The target was the UPF0102 protein SAMN05216289_12260 from Pseudomonadota, or possibly one domain of it: MRSTGALFEDIALAHAQRDGLQLIARNFNCRFGELDLVMRDRDVVVFLEVRYRRSQGFGGGLDSVSAAKRDRLSKAASLFLQANPALGRQPCRFDVMAIGGTPDSPSIDWRRNAFDTQ

The starting binder was a nanobody of 118 residues: QVQLVESGGGLVQAGGSLRLSCAASGSVRGIQVMGWYRQAPGKERELVAAIMMETDLTYYADSVKGRFTISRDNAKNTVYLQMNSLKPEDTAVYYCAANLDSNKELYWGQGTQVTVSS

In silico complex, binder last:
Amino acid sequence: MRSTGALFEDIALAHAQRDGLQLIARNFNCRFGELDLVMRDRDVVVFLEVRYRRSQGFGGGLDSVSAAKRDRLSKAASLFLQANPALGRQPCRFDVMAIGGTPDSPSIDWRRNAFDTQ
Amino acid sequence: QVQLVESGGGLVQAGGSLRLSCAASGSVRGIQVMGWYRQAPGKERELVAAIMMETDLTYYADSVKGRFTISRDNAKNTVYLQMNSLKPEDTAVYYCAANLDSNKELYWGQGTQVTVSS
Repeated sequence: MRSTGALFEDIALAHAQRDGLQLIARNFNCRFGELDLVMRDRDVVVFLEVRYRRSQGFGGGLDSVSAAKRDRLSKAASLFLQANPALGRQPCRFDVMAIGGTPDSPSIDWRRNAFDTQ
Repeated sequence: QVQLVESGGGLVQAGGSLRLSCAASGSVRGIQVMGWYRQAPGKERELVAAIMMETDLTYYADSVKGRFTISRDNAKNTVYLQMNSLKPEDTAVYYCAANLDSNKELYWGQGTQVTVSS
């Protein structure tokens, strides 16, 4: 059975594609970690981090990309852009998509420009 | 360890209905999301519908929205896919899938064939 992604990553990909984003790559692995989804929004390269929100946890899915994780994602993104020179001069951003919500308010919450790097 | 067993596939005329079932057994407490994928011959597997086990948030592919309904019973170890207004393009092997919180890999059933004749 081939599957390197999570089911909720497939949901996130489909959700982003409905908004017009195009898939560039998924599950890029390097020494700093993994980029979940790399998408294109017009001329912007979007690094989309996908989170599953556990029940009742405020901020767990939306607010919980730690400083250490942000640093690793920034470094992984830099390596991705180096490996794909045609993309390297385009602006980029980091988004977080939190899937699940709460039992009373199920949701997909997509925070564009969720954090800045360097 | 999780095992997934699908049932309910078969041959049906266009416009007809089928109900797929997927029973999960084993270490089912850790399942975060269950869903259905389908794969037609020569095509990539695609996500059809999913349900989040804690929140009951549902997801549907655009091609099945309004025709298919994912649900689960009160025991929460079985999910169903009610497929109405079936079309020949719905013909595929349908696979049940589940993600656990302990890893990113999907667990898969063996698949059930759905054939829709025109």

The site spanned a target helix that included L7, D10, I11 and R18, a patch around Y52, and the stretch from I99 to I108. At the start, the binder's V33, Y37, L47, Y59 and L106 lay against the helix, while CDR2 reached the loop beginning at target G100. Numbering is sequential along each chain and follows no antibody scheme. All structures and outcomes here were computed, and none was measured.

## Step 1: L57F

Binder L57, in CDR2, rested on target G100, P106 and S107. Given L57F, the binder was predicted to bind better, and the change was kept. The phenylalanine retained those contacts and also reached target I11, I99 and I108, although binder T55 drew away from target T102 and P103. The broad ring probably filled a hydrophobic space between helix and strands that leucine had left partly empty.

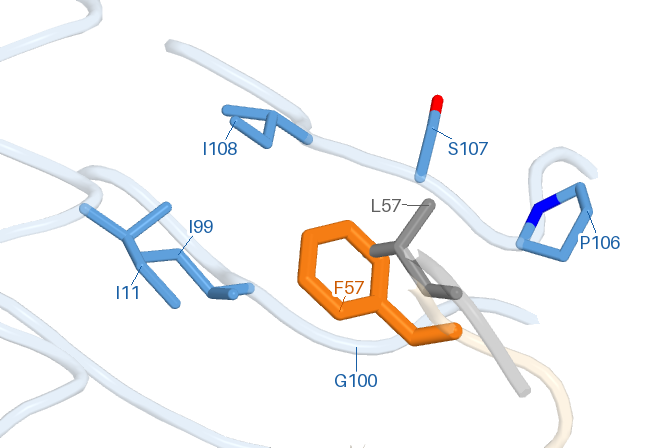
L57F beside target I11, I99, P106 and I108, with the old side chain gray, the new one orange and target residues blue. Only one of the repeated predictions is pictured each time, with dashes for its possible hydrogen bonds; the text follows the consensus of the predictions, so the two can differ.

## Step 2: E105Y

Binder E105, in CDR3, had no lasting contact with the target. Predicted binding with E105Y held about level, so the L57F design remained the best so far. The tyrosine lay against target R2 and T4, but binder Y59 lost a hydrogen bond to target R18, and binder D101 a salt bridge to target R54. Gains and losses may have cancelled.

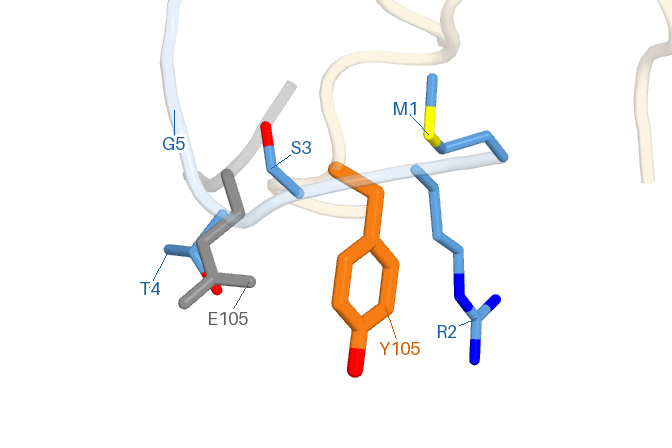
E105Y with target residues M1 to G5.

## Step 3: S102G

Binder S102, also in CDR3, likewise lacked a steady partner. With S102G, affinity was expected to increase, and the change joined L57F. The glycine only grazed target R2, S3 and Y52. Nearby, binder N99 gained a hydrogen bond to the backbone of target A6, and binder K104 gained one to target N27. Glycine allows backbone angles that other residues resist, which may have let the loop settle more comfortably.

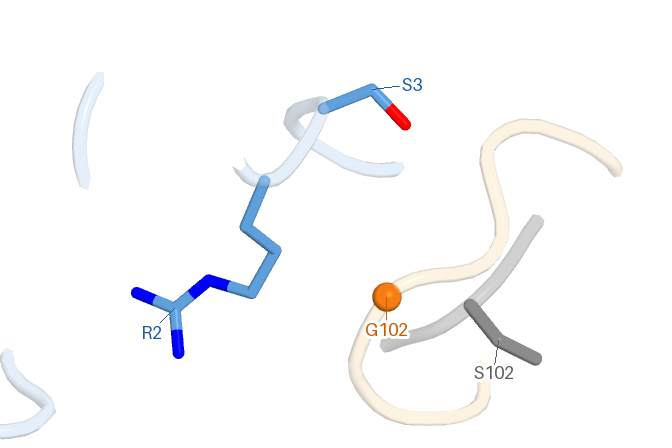
S102G with target R2 and S3.

## Step 4: L106F

Binder L106, late in CDR3, sat against target A6 and L7. The L106F variant was predicted to lower affinity and was dropped. The ring touched the same residues plus target G5, but the hydrogen bonds from binder N99 to target A6 and from binder Y59 to target R18 disappeared. A rigid ring probably crowded N99 at the start of the helix.

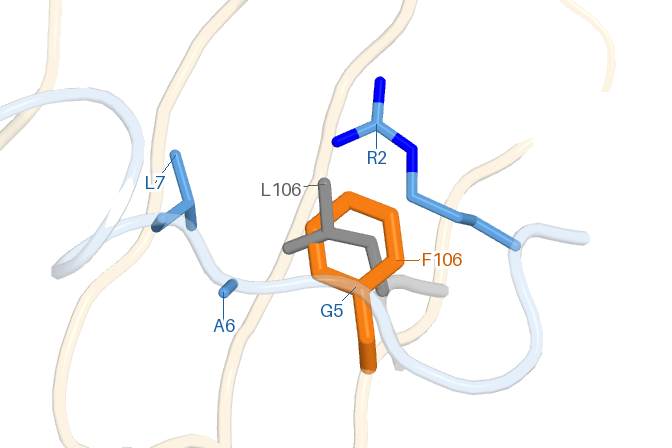
L106F with target R2, G5, A6 and L7.

## Step 5: Y59V

Binder Y59, in CDR2, lay along target I11, A14 and R18 and hydrogen-bonded to R18. With Y59V, the binder was expected to bind far worse, and tyrosine stayed. The variant could not be placed reliably on the target, so its contacts were unknown. Valine was plausibly too short to cover this face of the helix.

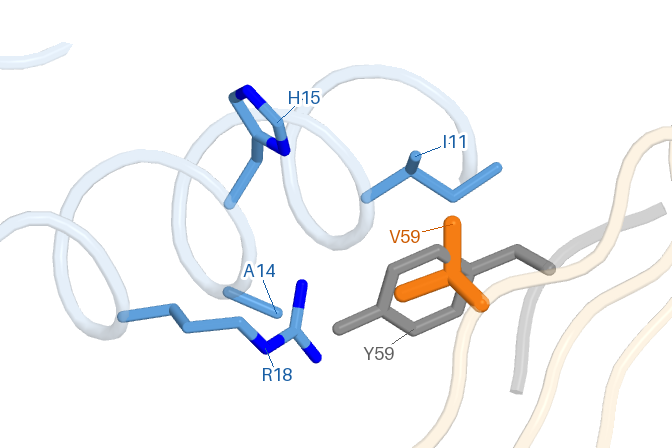
Y59V with target I11, A14, H15 and R18.

## Step 6: Y59T

Threonine next replaced the same binder tyrosine over target I11, A14 and R18. Modelled binding with Y59T worsened sharply, and the change was discarded. Threonine reached only target I11, and binder F57 lost its hold on target I99 and G100. A hydroxyl on a short, branched side chain apparently could not stand in for the ring.

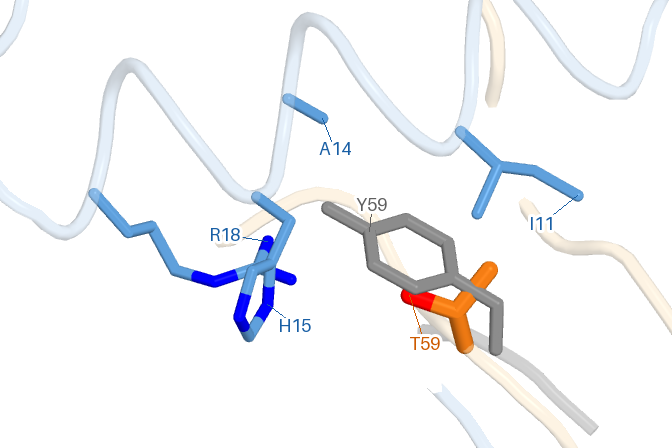
Y59T beside the target helix at I11, A14, H15 and R18.

## Step 7: Y59D

This change put a negative charge where binder Y59 had met target I11, A14 and R18. In the event of Y59D, affinity was predicted to decrease, though less than with valine or threonine, and Y59 was retained. The aspartate touched only target I11 and formed no salt bridge with R18. Lost coverage of the helix was again the likely cost, perhaps softened by a distant attraction to the arginine.

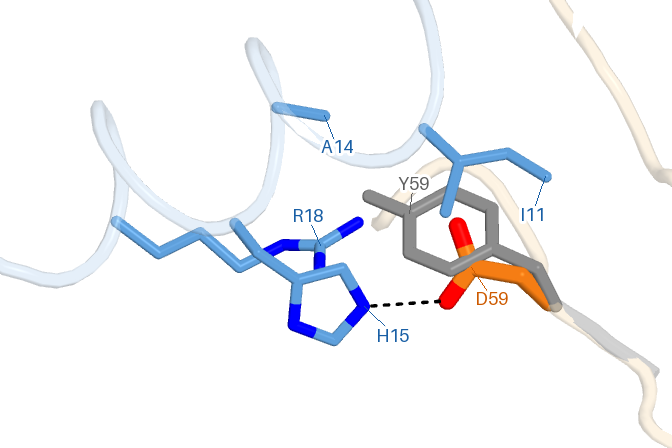
Y59D with target helix residues I11, A14, H15 and R18.

## Step 8: G102Y

Binder G102 made only glancing contact with target R2, S3 and Y52. The G102Y variant was computed to be strongly affinity-lowering, so glycine stayed. The tyrosine found no stable partner, and contacts were lost between binder F57 and target P106, binder Y59 and target R18, and binder N99 and target G5. Together with step 3, this suggested that the position needed smallness or backbone freedom.

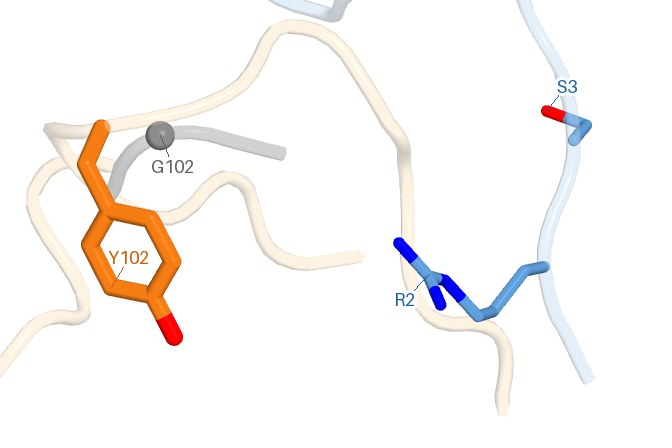
G102Y with target R2 and S3.

## Step 9: L106K

Lysine replaced binder L106, which had nonpolar contacts with target A6 and L7. Given L106K, the binder was predicted to bind about as well as before, and the change was not adopted. The lysine formed a salt bridge with target D10 and a hydrogen bond to the backbone of target G5. Both hydrogen bonds gained in step 3 were lost, however, so one set of polar contacts seemed to have been traded for another.

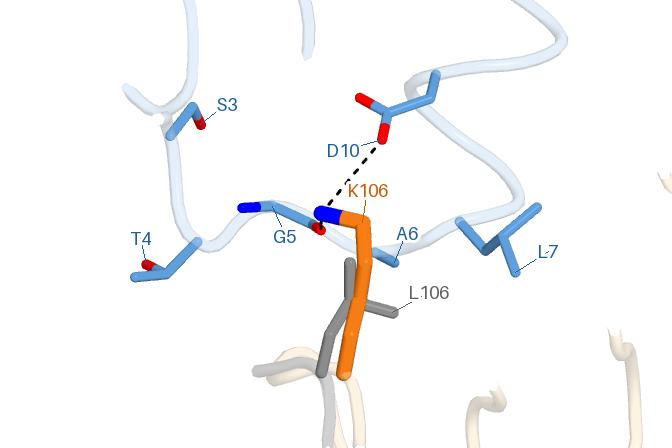
L106K with target G5, A6, L7 and D10.

## Step 10: F57I

Binder F57 was nestled among target I11, I99, G100, P106, S107 and I108. Predicted binding with F57I worsened greatly, and phenylalanine was kept. Isoleucine touched only G100, G101 and P106 in the target loop and missed the target's isoleucines. As in step 1, hydrophobic character alone appeared to be less useful than the reach and flat shape of the ring.

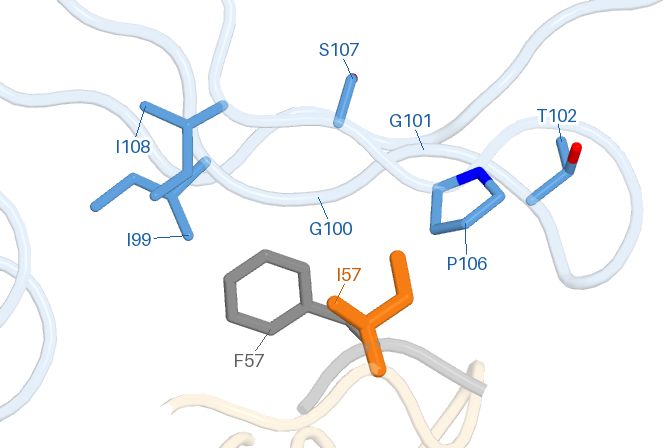
F57I with target I99, G100, G101, P106 and I108.

## Step 11: A50Y, F57I and N103Y

Three binder residues changed together. A50 in CDR2 had brushed target L7 and I11, F57 had filled the space by target I99 and I108, and N103 in CDR3 had skimmed target S3 and G5. With A50Y, F57I and N103Y, affinity was expected to fall steeply, and none was carried forward. No dependable model of the complex emerged. F57I had been very damaging alone and might have sufficed here, so neither tyrosine could be judged separately.

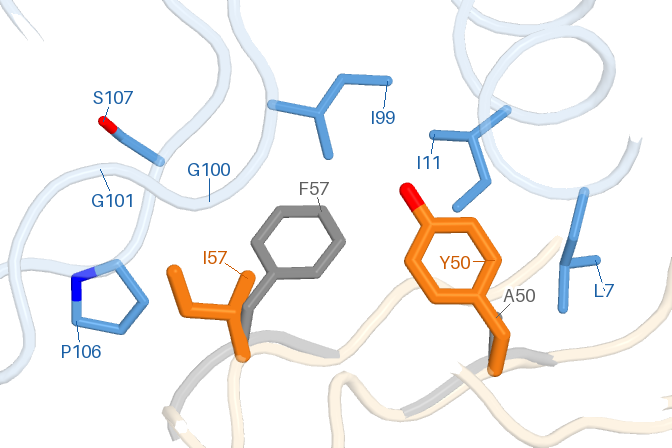
F57I and A50Y, with the variant laid onto the earlier design's pose, beside target L7, I11, I99 and P106.

## Step 12: Q32E, M52V and L106I

Binder Q32 in CDR1 had touched target F8 and Y52, binder M52 in CDR2 had touched target F8 and G100, and binder L106 had rested on target A6 and L7. The variant with Q32E, M52V and L106I was predicted to enhance affinity and became the best design so far.

Binder E32 kept the glutamine's contacts and added salt bridges to target R2 and R54. Binder V52 lay against target Y52 and G100, and binder I106 kept the leucine's partners. Target Y52 now hydrogen-bonded to binder E54 in place of binder D101. Pairing an acid with the arginines was a plausible source of the gain, but no variant separated the three changes.

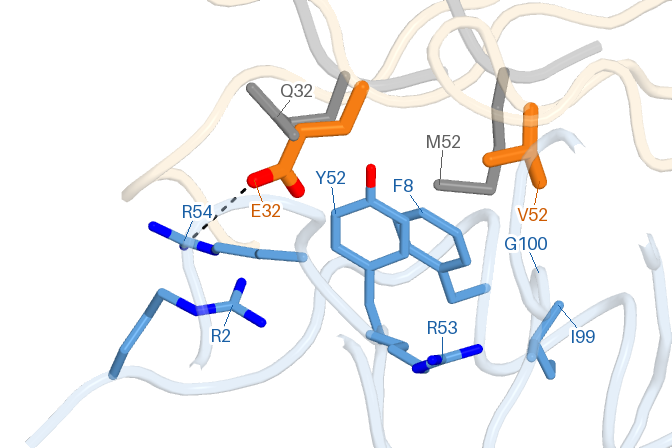
M52V and Q32E with target R2, F8, Y52, R54 and G100.

## Step 13: T55A

Binder T55, in CDR2, ran along target G100 to P103 and hydrogen-bonded to the backbone of G100. Computed binding with T55A worsened, and threonine stayed. Alanine still touched target G100 to T102 but lost P103 and the hydrogen bond, while binder E54 lost its bond to target Y52. The threonine hydroxyl probably helped fasten CDR2 to a glycine-rich loop that offered mostly backbone.

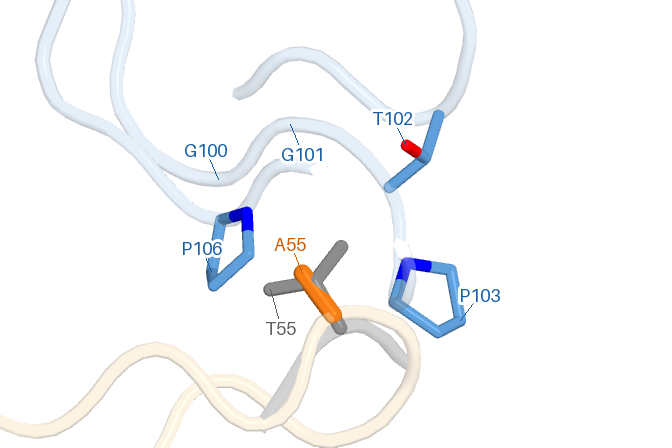
T55A with target G100 to P103 and P106.

## Step 14: A98P

Binder A98, at the base of CDR3, was only just in contact with target L7. In the event of A98P, affinity was predicted to drop a long way, and the change was rejected. Proline made no steady target contact, and no losses appeared elsewhere, so the contacts did not explain the result. Proline may have strained the backbone leading into the loop.

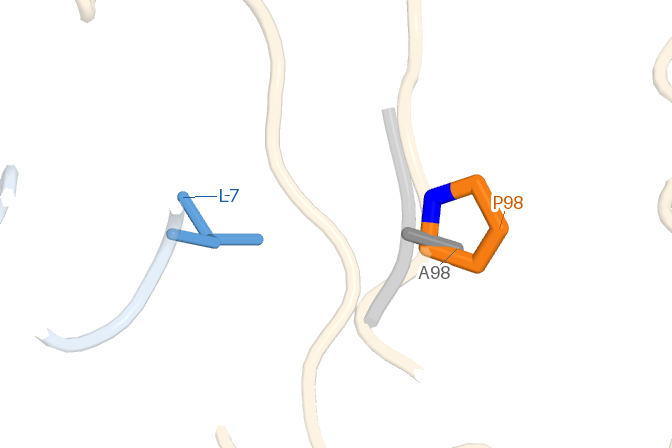
A98P with target L7.

## Step 15: D101P

Binder D101, in CDR3, formed a salt bridge with target R54. The D101P variant was modelled as affinity-lowering and was set aside. Proline scarcely reached the arginine, and a new salt bridge from binder K104 to target D36 apparently did not compensate. The missing charge, a stiffer loop or both could have been responsible.

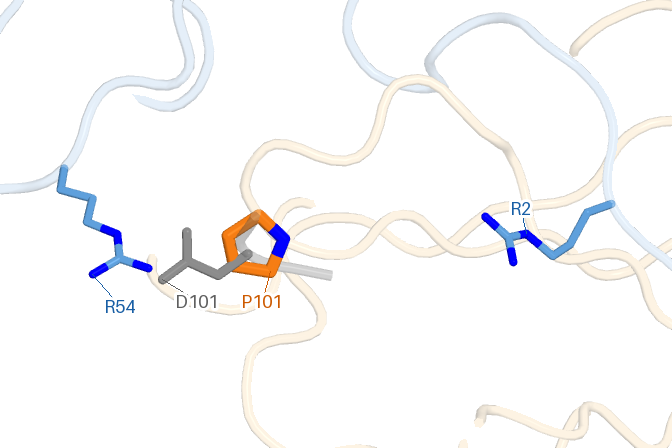
D101P with target R2 and R54.

## Step 16: K104Y

Binder K104, in CDR3, made salt bridges with target E9 and E34 and a backbone-to-backbone hydrogen bond with target A6. Given K104Y, the binder was expected to bind much the same, so lysine remained. Tyrosine preserved the backbone bond, lay against target R2, G5, A6 and E9, and hydrogen-bonded to target E9 and N27. Binder Y59 also picked up target H15 and I108. These additions probably just offset the lost salt bridges.

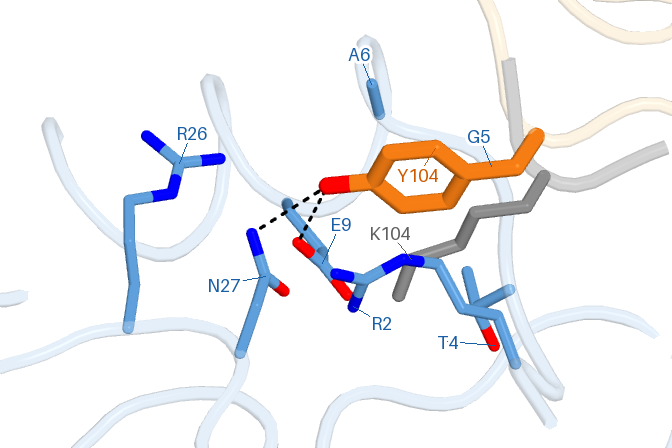
K104Y with target R2, G5, A6, E9 and N27.

## Step 17: G35S

Binder G35, in CDR1, made marginal contact with target L7. Predicted binding with G35S worsened severely, and glycine was retained. Serine touched L7 just as lightly, but binder N99 lost its hydrogen bond to that residue's backbone, and binder K104 lost its salt bridge to target E34. Even a small side chain here may have nudged CDR3 out of position.

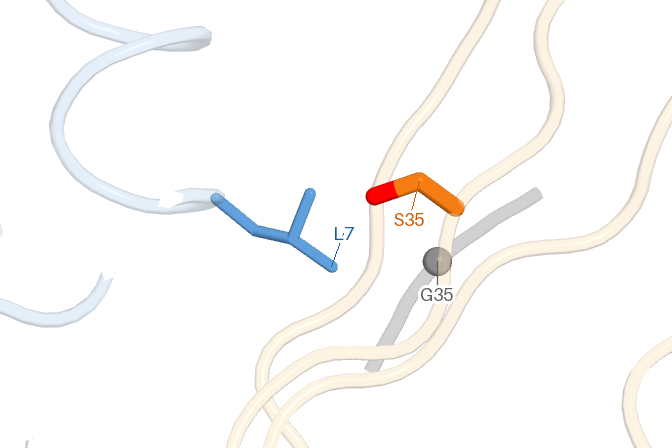
G35S with target L7.

## Step 18: Y59W

In the best design so far, binder Y59 rested on target I11 and A14. With Y59W, affinity was predicted to stay about level, and tyrosine was kept. Tryptophan covered the same residues and extended to target R18. Set beside valine, threonine and aspartate, this suggested that a broad aromatic surface mattered more than the tyrosine hydroxyl.

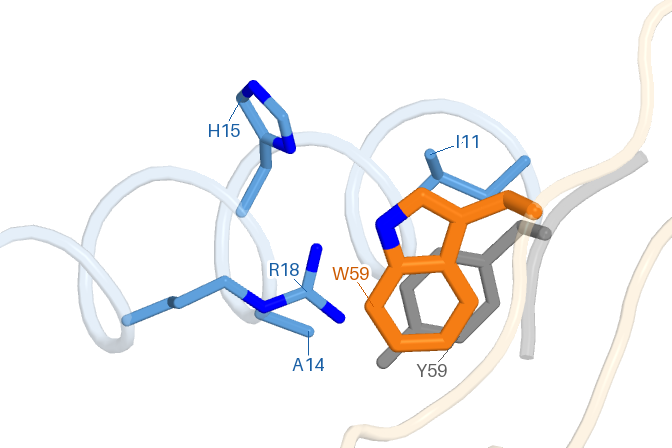
Y59W with target I11, A14, H15 and R18.

## The resulting design

The best design overall came from step 12 and carried Q32E, M52V, L57F, S102G and L106I. It was predicted to bind far better than the start, and its interface was modelled with confidence.

Its sequence was: QVQLVESGGGLVQAGGSLRLSCAASGSVRGIEVMGWYRQAPGKERELVAAIVMETDFTYYADSVKGRFTISRDNAKNTVYLQMNSLKPEDTAVYYCAANLDGNKEIYWGQGTQVTVSS

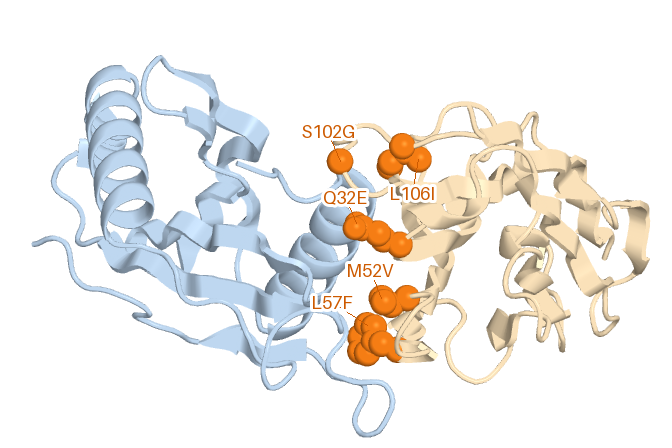
The whole final complex, with the target pale blue, the binder pale orange and the side chains that differ from the start as orange spheres.

## What the predictions favored

The predictions favored aromatic side chains in CDR2: phenylalanine at binder position 57, reaching target I99 and I108, and tyrosine or tryptophan at 59, covering target I11 and A14. Threonine was preferred to alanine at binder position 55, where it bonded to the target loop's backbone. Binder V33, Y37 and L47 lined the helix and binder N99 bonded to its backbone, though none of these was varied.

Acids at binder positions 32 and 101 suited the target patch formed by R2 and R54, with the caveat that E32 was only introduced alongside V52 and I106. Binder position 104 accepted lysine or tyrosine, both keeping the backbone bond to target A6. Position 106 accepted leucine, lysine or, in combination, isoleucine.

Glycine was favored at binder positions 35 and 102 and alanine at 98. All three hardly touched the target and probably mattered through the shape of CDR3. The binder changes that the predictions argued against were serine at 35, tyrosine at 102, proline at 98 or 101, phenylalanine at 106, and replacing the ring at 57 or 59 with a smaller side chain.